# Reading a nanobody interface on ATP synthase subunit epsilon

The target is the epsilon subunit of the F1 portion of ATP synthase, from an unclassified Elusimicrobiota bacterium. The sequence may cover only one domain.

Target sequence: MNNTVLLEIISPDKVFFSGQVRSIICPSEDGALGVLPGHCPLIAHLKPGKLQVTDSGGKKEEFSIRGGFLQVDPHHVTIYTIPS

The binder is a 125-residue nanobody (VHH).

Starting sequence: DVQLVESGGGLVQPGGSLRLSCAASGRTSSIAASGWFRQAPGKEREFVVAIVAGVPIYDAVSLEGRFTISRDNAKNTVYLQINSLRPEDTAVYYCASGRKFRGDRKITPEAMDYWGQGTLVTVSS

A model of the two together, with the target as the first chain:
Amino acid sequence: MNNTVLLEIISPDKVFFSGQVRSIICPSEDGALGVLPGHCPLIAHLKPGKLQVTDSGGKKEEFSIRGGFLQVDPHHVTIYTIPS
Amino acid sequence: DVQLVESGGGLVQPGGSLRLSCAASGRTSSIAASGWFRQAPGKEREFVVAIVAGVPIYDAVSLEGRFTISRDNAKNTVYLQINSLRPEDTAVYYCASGRKFRGDRKITPEAMDYWGQGTLVTVSS
């Protein structure tokens, strides 16, 4: 079984991504922040930049965001992005 | 690995209502999007509505007034309430689910990973 966590990238009125992923690299205020499945609870501010996501099949994907917040629970990662 | 079973179809008069159900079993934790397609006689299968992260996504604004999608996570079941039925709603309705959803893509049959066998809705003319 691949070790994965649910990632949702959302804004108040839209879902940009939903799916199981192996890892997420986020543009936090202090640099790149990596999130793996089972990561301890965390809330972080994200600056504008690129999210790098490795999906459940190992494919790397990239999302550009204007900033927002990262909320991590061990089985669920949510990125609340700022609407354009 | 995921099985979808629809129920609730039938014959109704114009203006009537139906509630369709789609029960999911198997590796349901991999499902990111759940929804409904329909296929009228002689036409292509078309997207109706999906629910992703608790958010309904409709094919057209006019469907929002008559179609309501919901999900019962405890039962792994997605519901479609269809009100004010019209003859043009006559179709086979298919439950579908996908392992990944991207908001910058159209929801098409090719994007779905799992399908039910379909349930017929007939609205008398």

Numbering runs sequentially along each chain rather than following an antibody scheme. The target's site is mostly β-strand: a stretch from Glu8 to Gln20, with a loop at Pro12 and Asp13, plus Asp55, Lys59, Glu61 and Phe63.

All structures and binding effects here are model predictions, and experiments might show otherwise. Each candidate is made from the current lead, initially the starting design, and its changes are kept only if it takes over.

## Candidate 1: K100R/G103L

In the binder's CDR3, Lys100 lies against the target's Phe17 and forms salt bridges with its Asp55 and Glu61. Gly103 makes a backbone hydrogen bond with the target's Phe16. Together, the changes are predicted to worsen binding greatly, and the binder cannot be placed reliably. Arginine preserves the charge, so shape or bulk at either position may be responsible.

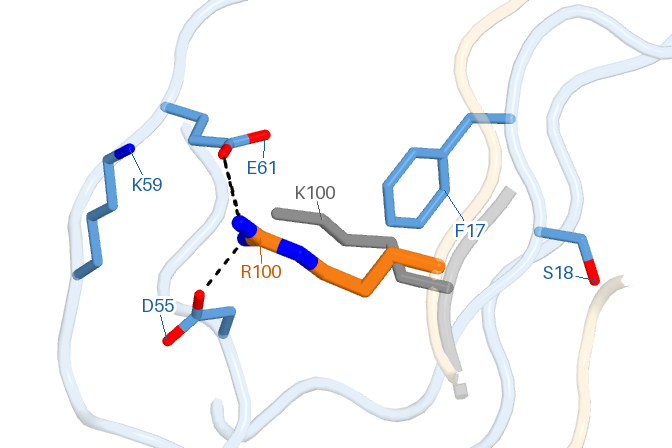
K100R near the target's Phe17, Asp55 and Glu61, with the old side chain gray, the new one orange and target residues blue. Throughout, dashed lines are the polar contacts of just the one model drawn; a bond that most other predictions lack is treated as absent in the text.

## Candidate 2: S29T/K106P

Ser29 in CDR1 grazes the target's Gln20, while Lys106 in CDR3 has no lasting target contact. With both replaced, the current lead is predicted to be outperformed, and the changes are kept. Thr29 still only grazes Gln20 and Pro106 makes no stable contact, so the contacts offer no explanation. Proline might stiffen the loop, but its effect is not isolated.

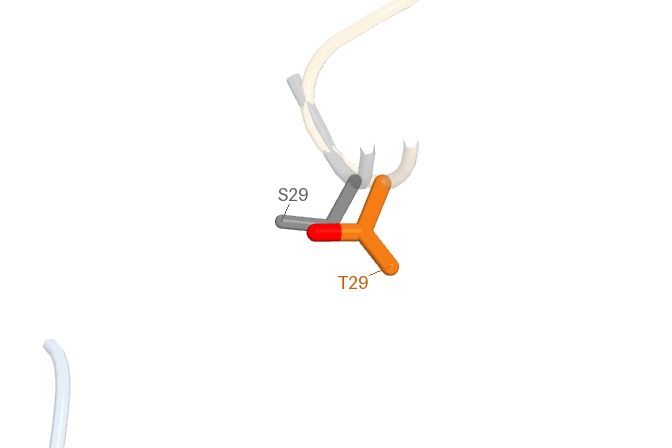
S29T, with no target residue close enough to draw.

## Candidate 3: A32G/K100A

Ala32 in CDR1 rests on the target's Ser18. Lys100 holds the target's Phe17, Asp55 and Glu61, though it also sits near the like-charged Lys59. Applied to the current lead, the pair strongly disfavors predicted binding and leaves no trustworthy pose. Losing the salt bridges is a plausible cause, but glycine also removes a methyl group and may loosen CDR1.

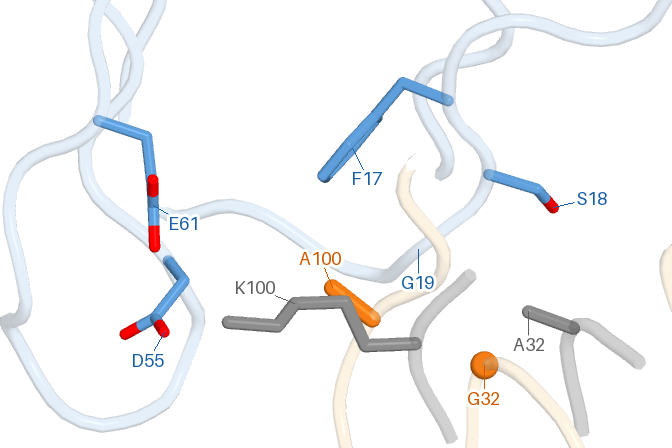
K100A and A32G near the target's Phe17, Ser18, Asp55 and Glu61.

## Candidate 4: G103T

The binder's Gly103 pairs with the target's Phe16, backbone to backbone. Relative to the current lead, threonine alone makes the predicted interaction much weaker, with no dependable placement. Threonine branches right beside the backbone, and may crowd the close approach that this pairing needs.

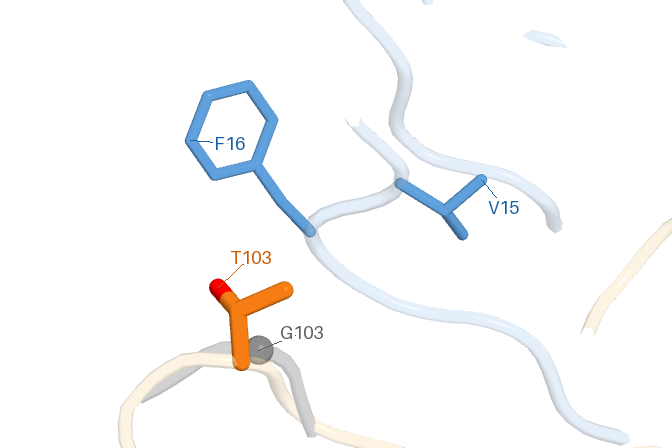
G103T near the target's Val15 and Phe16.

## Candidate 5: V55R

The binder's Val55, in CDR2, sits against the target's Val15. Arginine here is predicted to improve binding greatly, and this candidate becomes the current lead.

Arg55 keeps the Val15 contact, reaches the target's Ile10 and hydrogen-bonds to the backbone of its Ser11 and Pro12. The binder's Ala53 also gains contact with Val15, while its Arg102 leaves the target's Phe63. Arginine probably suits this spot because its long stem covers nonpolar surface while its tip donates hydrogen bonds to backbone carbonyls.

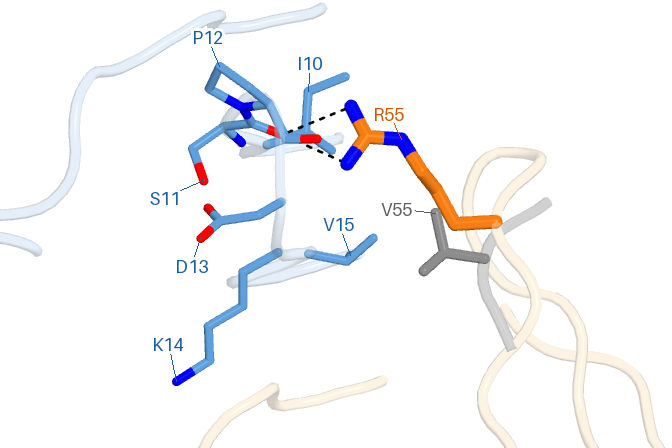
V55R near the target's Ile10, Ser11, Pro12 and Val15.

## Candidate 6: R99W/F101K

In CDR3, Arg99 skims the target's Ser18, Gly19 and Gln20. Phe101 covers the target's Val15 and shares a backbone hydrogen bond with Ser18. If both are replaced, the current lead is expected to remain much the better binder, and the candidate's pose is uncertain. Lysine may be a poor cover for Val15, though tryptophan's bulk could also interfere.

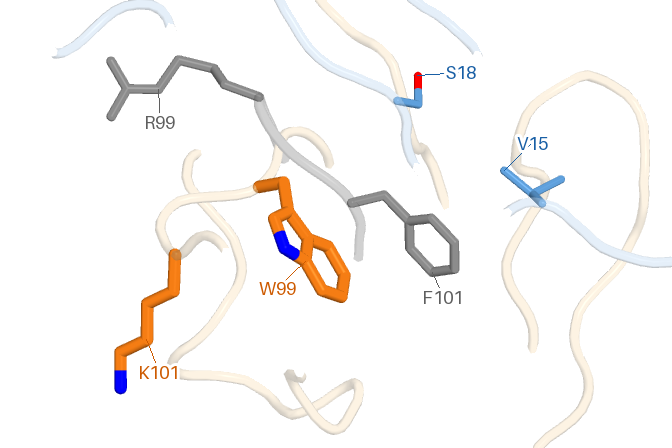
R99W/F101K laid onto the earlier design's pose, near the target's Val15 and Ser18.

## Candidate 7: F101M/G103D

The binder's Phe101 and Gly103 bond to the target's backbone at Ser18 and Phe16, respectively. Changing both heavily disfavors computed binding, and no convincing pose emerges. Methionine is nonpolar but lacks a flat ring, and aspartate adds charge beside a backbone pairing. Either could be the cause.

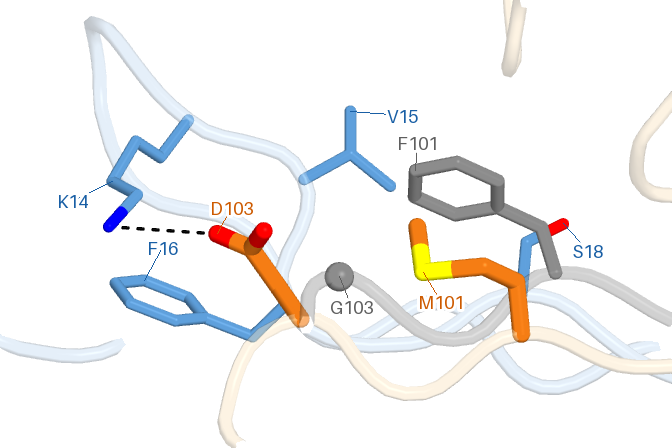
F101M/G103D near the target's Val15, Phe16 and Ser18.

## Candidate 8: F101S

This time the binder's Phe101, which lies over the target's Val15, changes alone. The predicted interaction becomes much weaker, and the model cannot settle on a pose. Serine could in principle make the same backbone bond to the target's Ser18, which suggests that the phenyl ring itself matters.

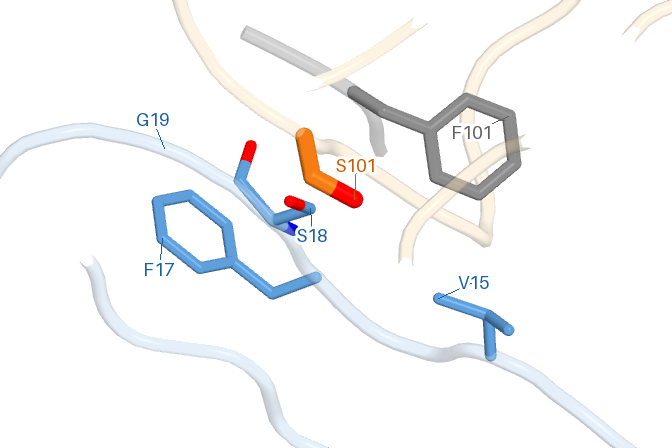
F101S laid onto the earlier design's pose, near the target's Val15, Phe17 and Ser18.

## Candidate 9: R55N/G103S

The binder's Arg55 spans the target's Ile10, Ser11, Pro12 and Val15, while Gly103 pairs with the target's Phe16. These changes are predicted to worsen binding greatly.

Ser103 keeps the backbone bond and adds contact with Phe16, so a side chain can fit here. Asn55 retains only Val15. The binder's Ala53 also loses the target's Glu8 and Val15, and its Thr29 loses a hydrogen bond to the target's Gln20. Asparagine's shorter reach is a likely contributor, although serine is not cleared.

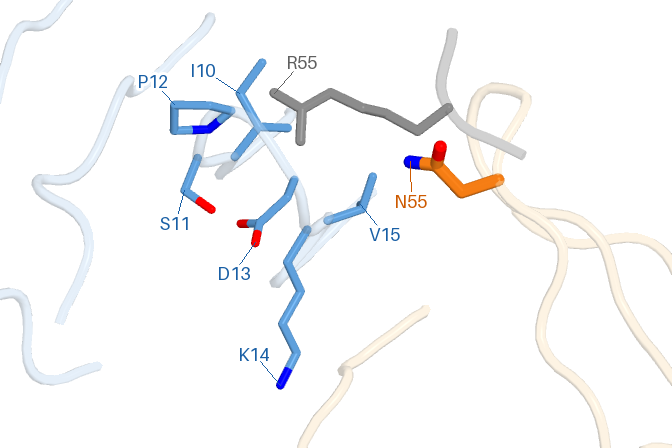
R55N near the target's Ile10, Ser11, Pro12 and Val15.

## Candidate 10: K100N/F101I

The binder's Lys100 pairs with the target's Asp55 and Glu61, and Phe101 covers the target's Val15. With both changed, the current lead is predicted to stay far ahead. Asn100 still touches the target's Phe17 and bonds to its Gln20 backbone, but the salt bridges are gone. Ile101 keeps the backbone bond to the target's Ser18 but loses Val15. The surviving hydrogen bonds apparently cannot offset these combined losses.

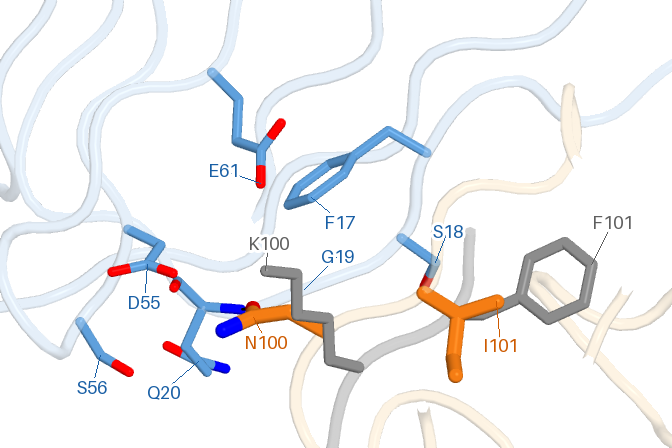
K100N/F101I near the target's Phe17, Ser18, Gln20, Asp55 and Glu61.

## Candidate 11: A32G/F101I

The binder's Ala32 rests on the target's Ser18 and hydrogen-bonds to it, while Phe101 meets both Ser18 and Val15. Applied together, the changes strongly disfavor predicted binding, leaving the placement unresolved. Both shrink side chains around the same strand, plausibly removing support, but their shares cannot be separated.

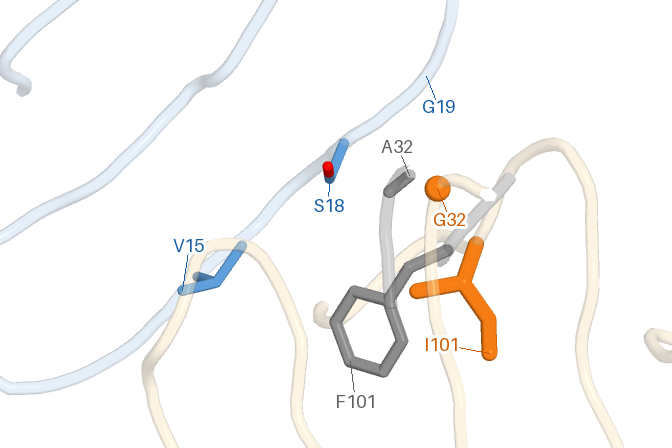
F101I and A32G near the target's Val15, Ser18 and Gly19.

## Candidate 12: R99S/G103N

The binder's Arg99 brushes the target's Ser18 through Gln20, and Gly103 bonds to the target's Phe16. Relative to the current lead, the pair makes the predicted interaction weaker. Ser99 brushes the same residues, while Asn103 keeps the backbone bond and leans against Phe16. The contacts do not explain the decline, though losing glycine's conformational freedom might.

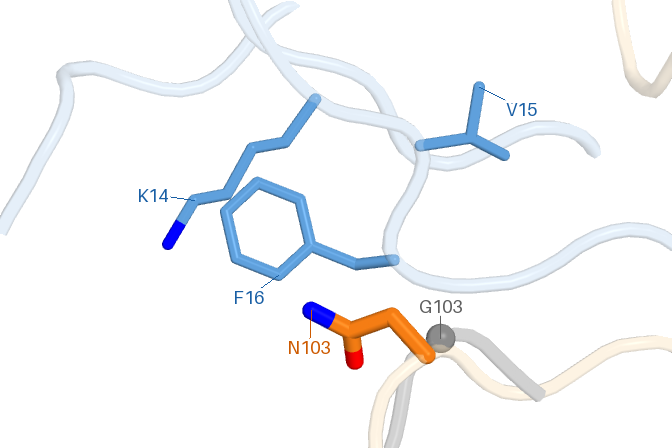
G103N near the target's Lys14, Val15 and Phe16.

## Candidate 13: R102F/G103T

Arg102 in CDR3 lies on the target's Phe17 and forms a salt bridge with its Glu61, next to the Gly103 backbone pairing. This combination is predicted to worsen binding greatly, with no credible pose. G103T alone has the same effect, so little can be learned about phenylalanine at 102.

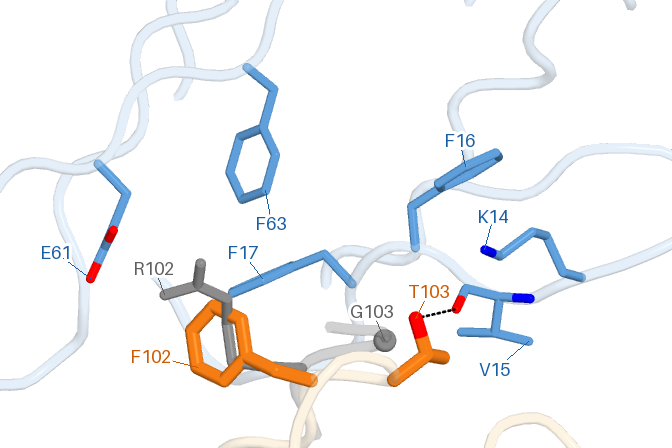
R102F/G103T near the target's Phe16, Phe17, Glu61 and Phe63.

## Candidate 14: A53N

Ala53 in CDR2 nestles against the target's Glu8 and Val15. With asparagine here, the current lead is expected to remain the better binder. Asn53 hydrogen-bonds to Glu8 but gives up alanine's snug contacts. The binder's Arg55 loses the target's Ile10 and its Thr29 loses the bond to Gln20, while its Arg102 gains the target's Glu62 and Phe63. The larger polar group seems to shift the fit, costing more than its hydrogen bond earns.

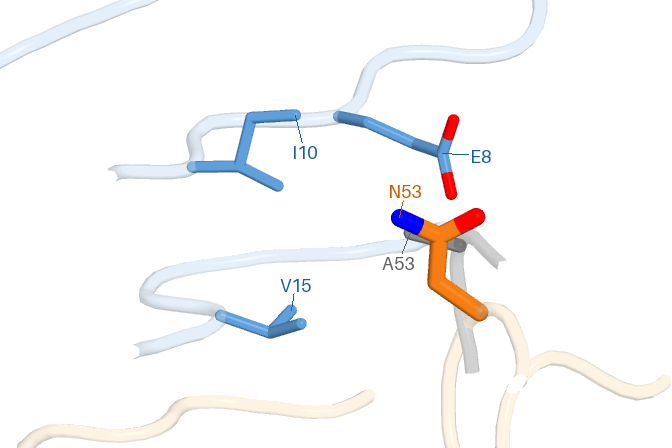
A53N near the target's Glu8, Ile10 and Val15.

## Candidate 15: F101V

Valine replaces the binder's Phe101, the ring over the target's Val15. This change alone strongly disfavors predicted binding, and the pose becomes unreliable. Being nonpolar is apparently not enough here, and the ring's size and shape probably count.

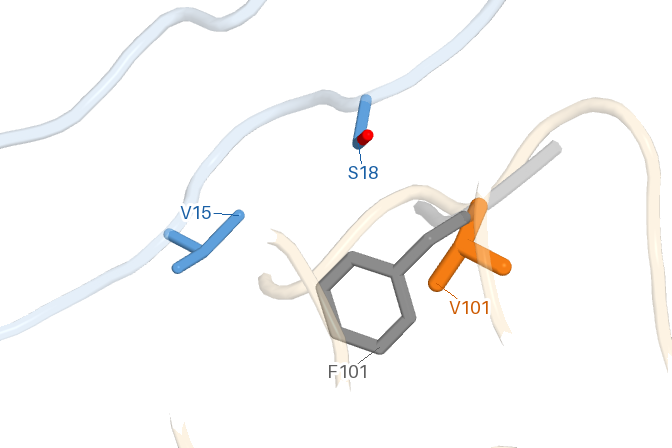
F101V near the target's Val15 and Ser18.

## Candidate 16: A32I/K100P

The binder's Ala32 fits against the target's Ser18, and Lys100 engages the target's Phe17, Asp55 and Glu61. The changes make the modelled interaction much weaker, with no well-defined complex. Isoleucine may crowd Ser18, while proline removes the charge and constrains the CDR3 backbone. Either might suffice.

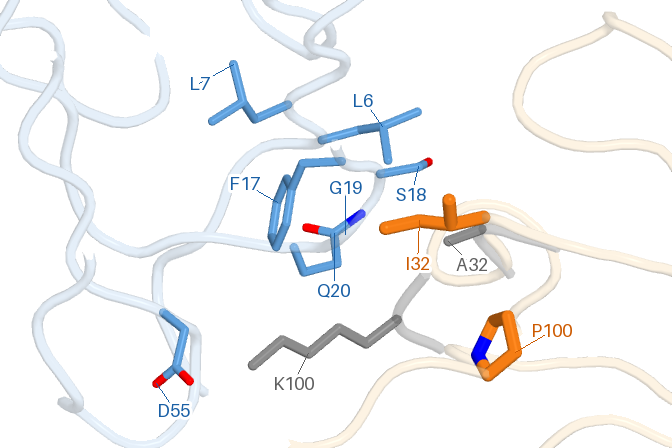
K100P and A32I laid onto the earlier design's pose, near the target's Phe17, Ser18 and Asp55.

## Candidate 17: R99L

The binder's Arg99 makes only glancing contact with the target's Ser18, Gly19 and Gln20. Leucine is predicted to leave binding about the same, so the current lead stays. Leu99 is just as peripheral, suggesting that the interface does not need a charge here.

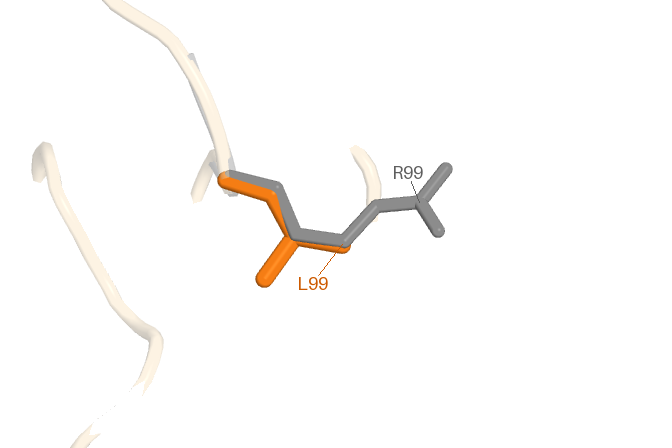
R99L, with no target residue close enough to draw.

## Candidate 18: S30Q/R102I

Ser30 in CDR1 grazes the target's Gln20, while Arg102 touches the target's Phe17 and pairs with its Glu61. With both replaced, the current lead is predicted to be outperformed, and the changes are kept.

Gln30 has no persistent target contact. Ile102 lies against Phe17 and Glu61, and the binder's Arg105 takes over the salt bridge to Glu61. This division of labor may explain the gain, with isoleucine covering the aromatic ring and a neighbor supplying charge, although neither change is tested alone.

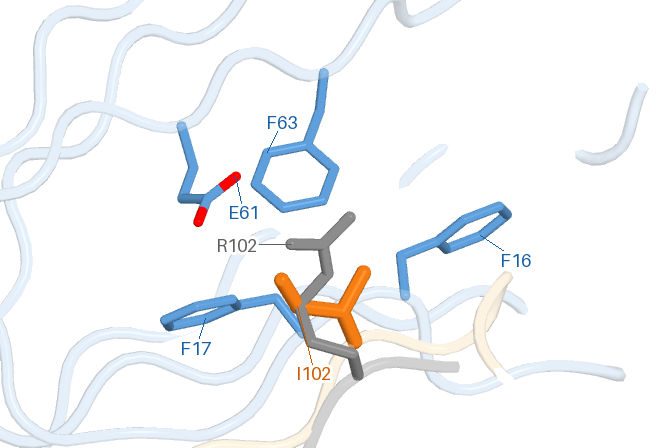
R102I near the target's Phe16, Phe17, Glu61 and Phe63.

## Candidate 19: R55M/R99H

The binder's Arg55 now touches the target's Val15 and bonds to its Ser11 backbone, while Arg99 skims the target's Ser18 through Gln20. Applied to the current lead, the pair disfavors predicted binding.

His99 stays peripheral. Met55 lies along the target's Asp13, Lys14 and Val15, but its side chain cannot donate a hydrogen bond. The binder's Val52 replaces Ala53 against Val15, and its Thr29 loses the bond to Gln20. Since position 99 tolerates leucine, losing Arg55 is the likelier cause.

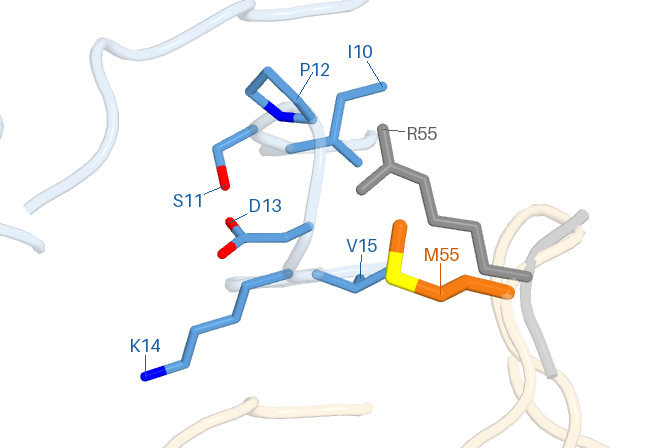
R55M near the target's Ser11, Asp13, Lys14 and Val15.

## What this target wants from a binder

The best design is candidate 18, which carries S29T/S30Q/V55R/R102I/K106P. It is predicted to bind far better than the starting design, with a confidently modelled interface.

Final sequence: DVQLVESGGGLVQPGGSLRLSCAASGRTTQIAASGWFRQAPGKEREFVVAIVAGRPIYDAVSLEGRFTISRDNAKNTVYLQINSLRPEDTAVYYCASGRKFIGDRPITPEAMDYWGQGTLVTVSS

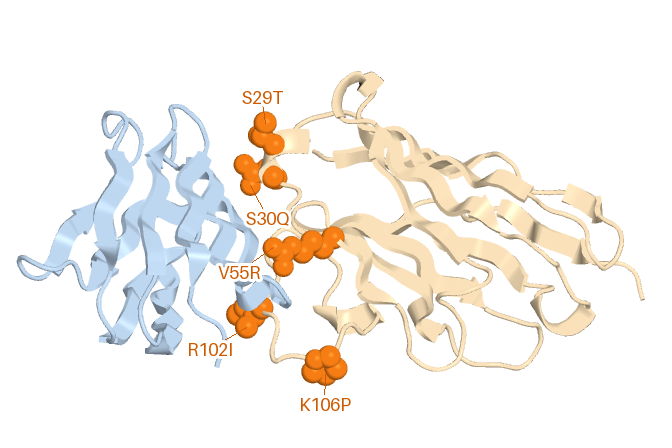
The final complex, with the target pale blue, the binder pale orange and side chains that differ from the start shown as orange spheres.

The predictions favor a CDR3 that pairs with the target's backbone at Phe16 and Ser18, using glycine at 103 and phenylalanine at 101, whose ring covers the target's Val15. In CDR2, they favor a small Ala53 beside a long, hydrogen-bond-donating Arg55 that reaches the target's Ser11 backbone.

Around the target's Phe17, Asp55 and Glu61, they favor nonpolar contact together with positive charge, supplied by the binder's Lys100, Ile102 and Arg105. Every candidate replacing Lys100 or the small Ala32 fares much worse, though neither is ever changed alone. Position 99 appears more forgiving.

The predictions argue against giving up the ring at 101, shortening or neutralizing Arg55, placing a larger polar group at 53, and adding a side chain at 103, most clearly a branched one like threonine.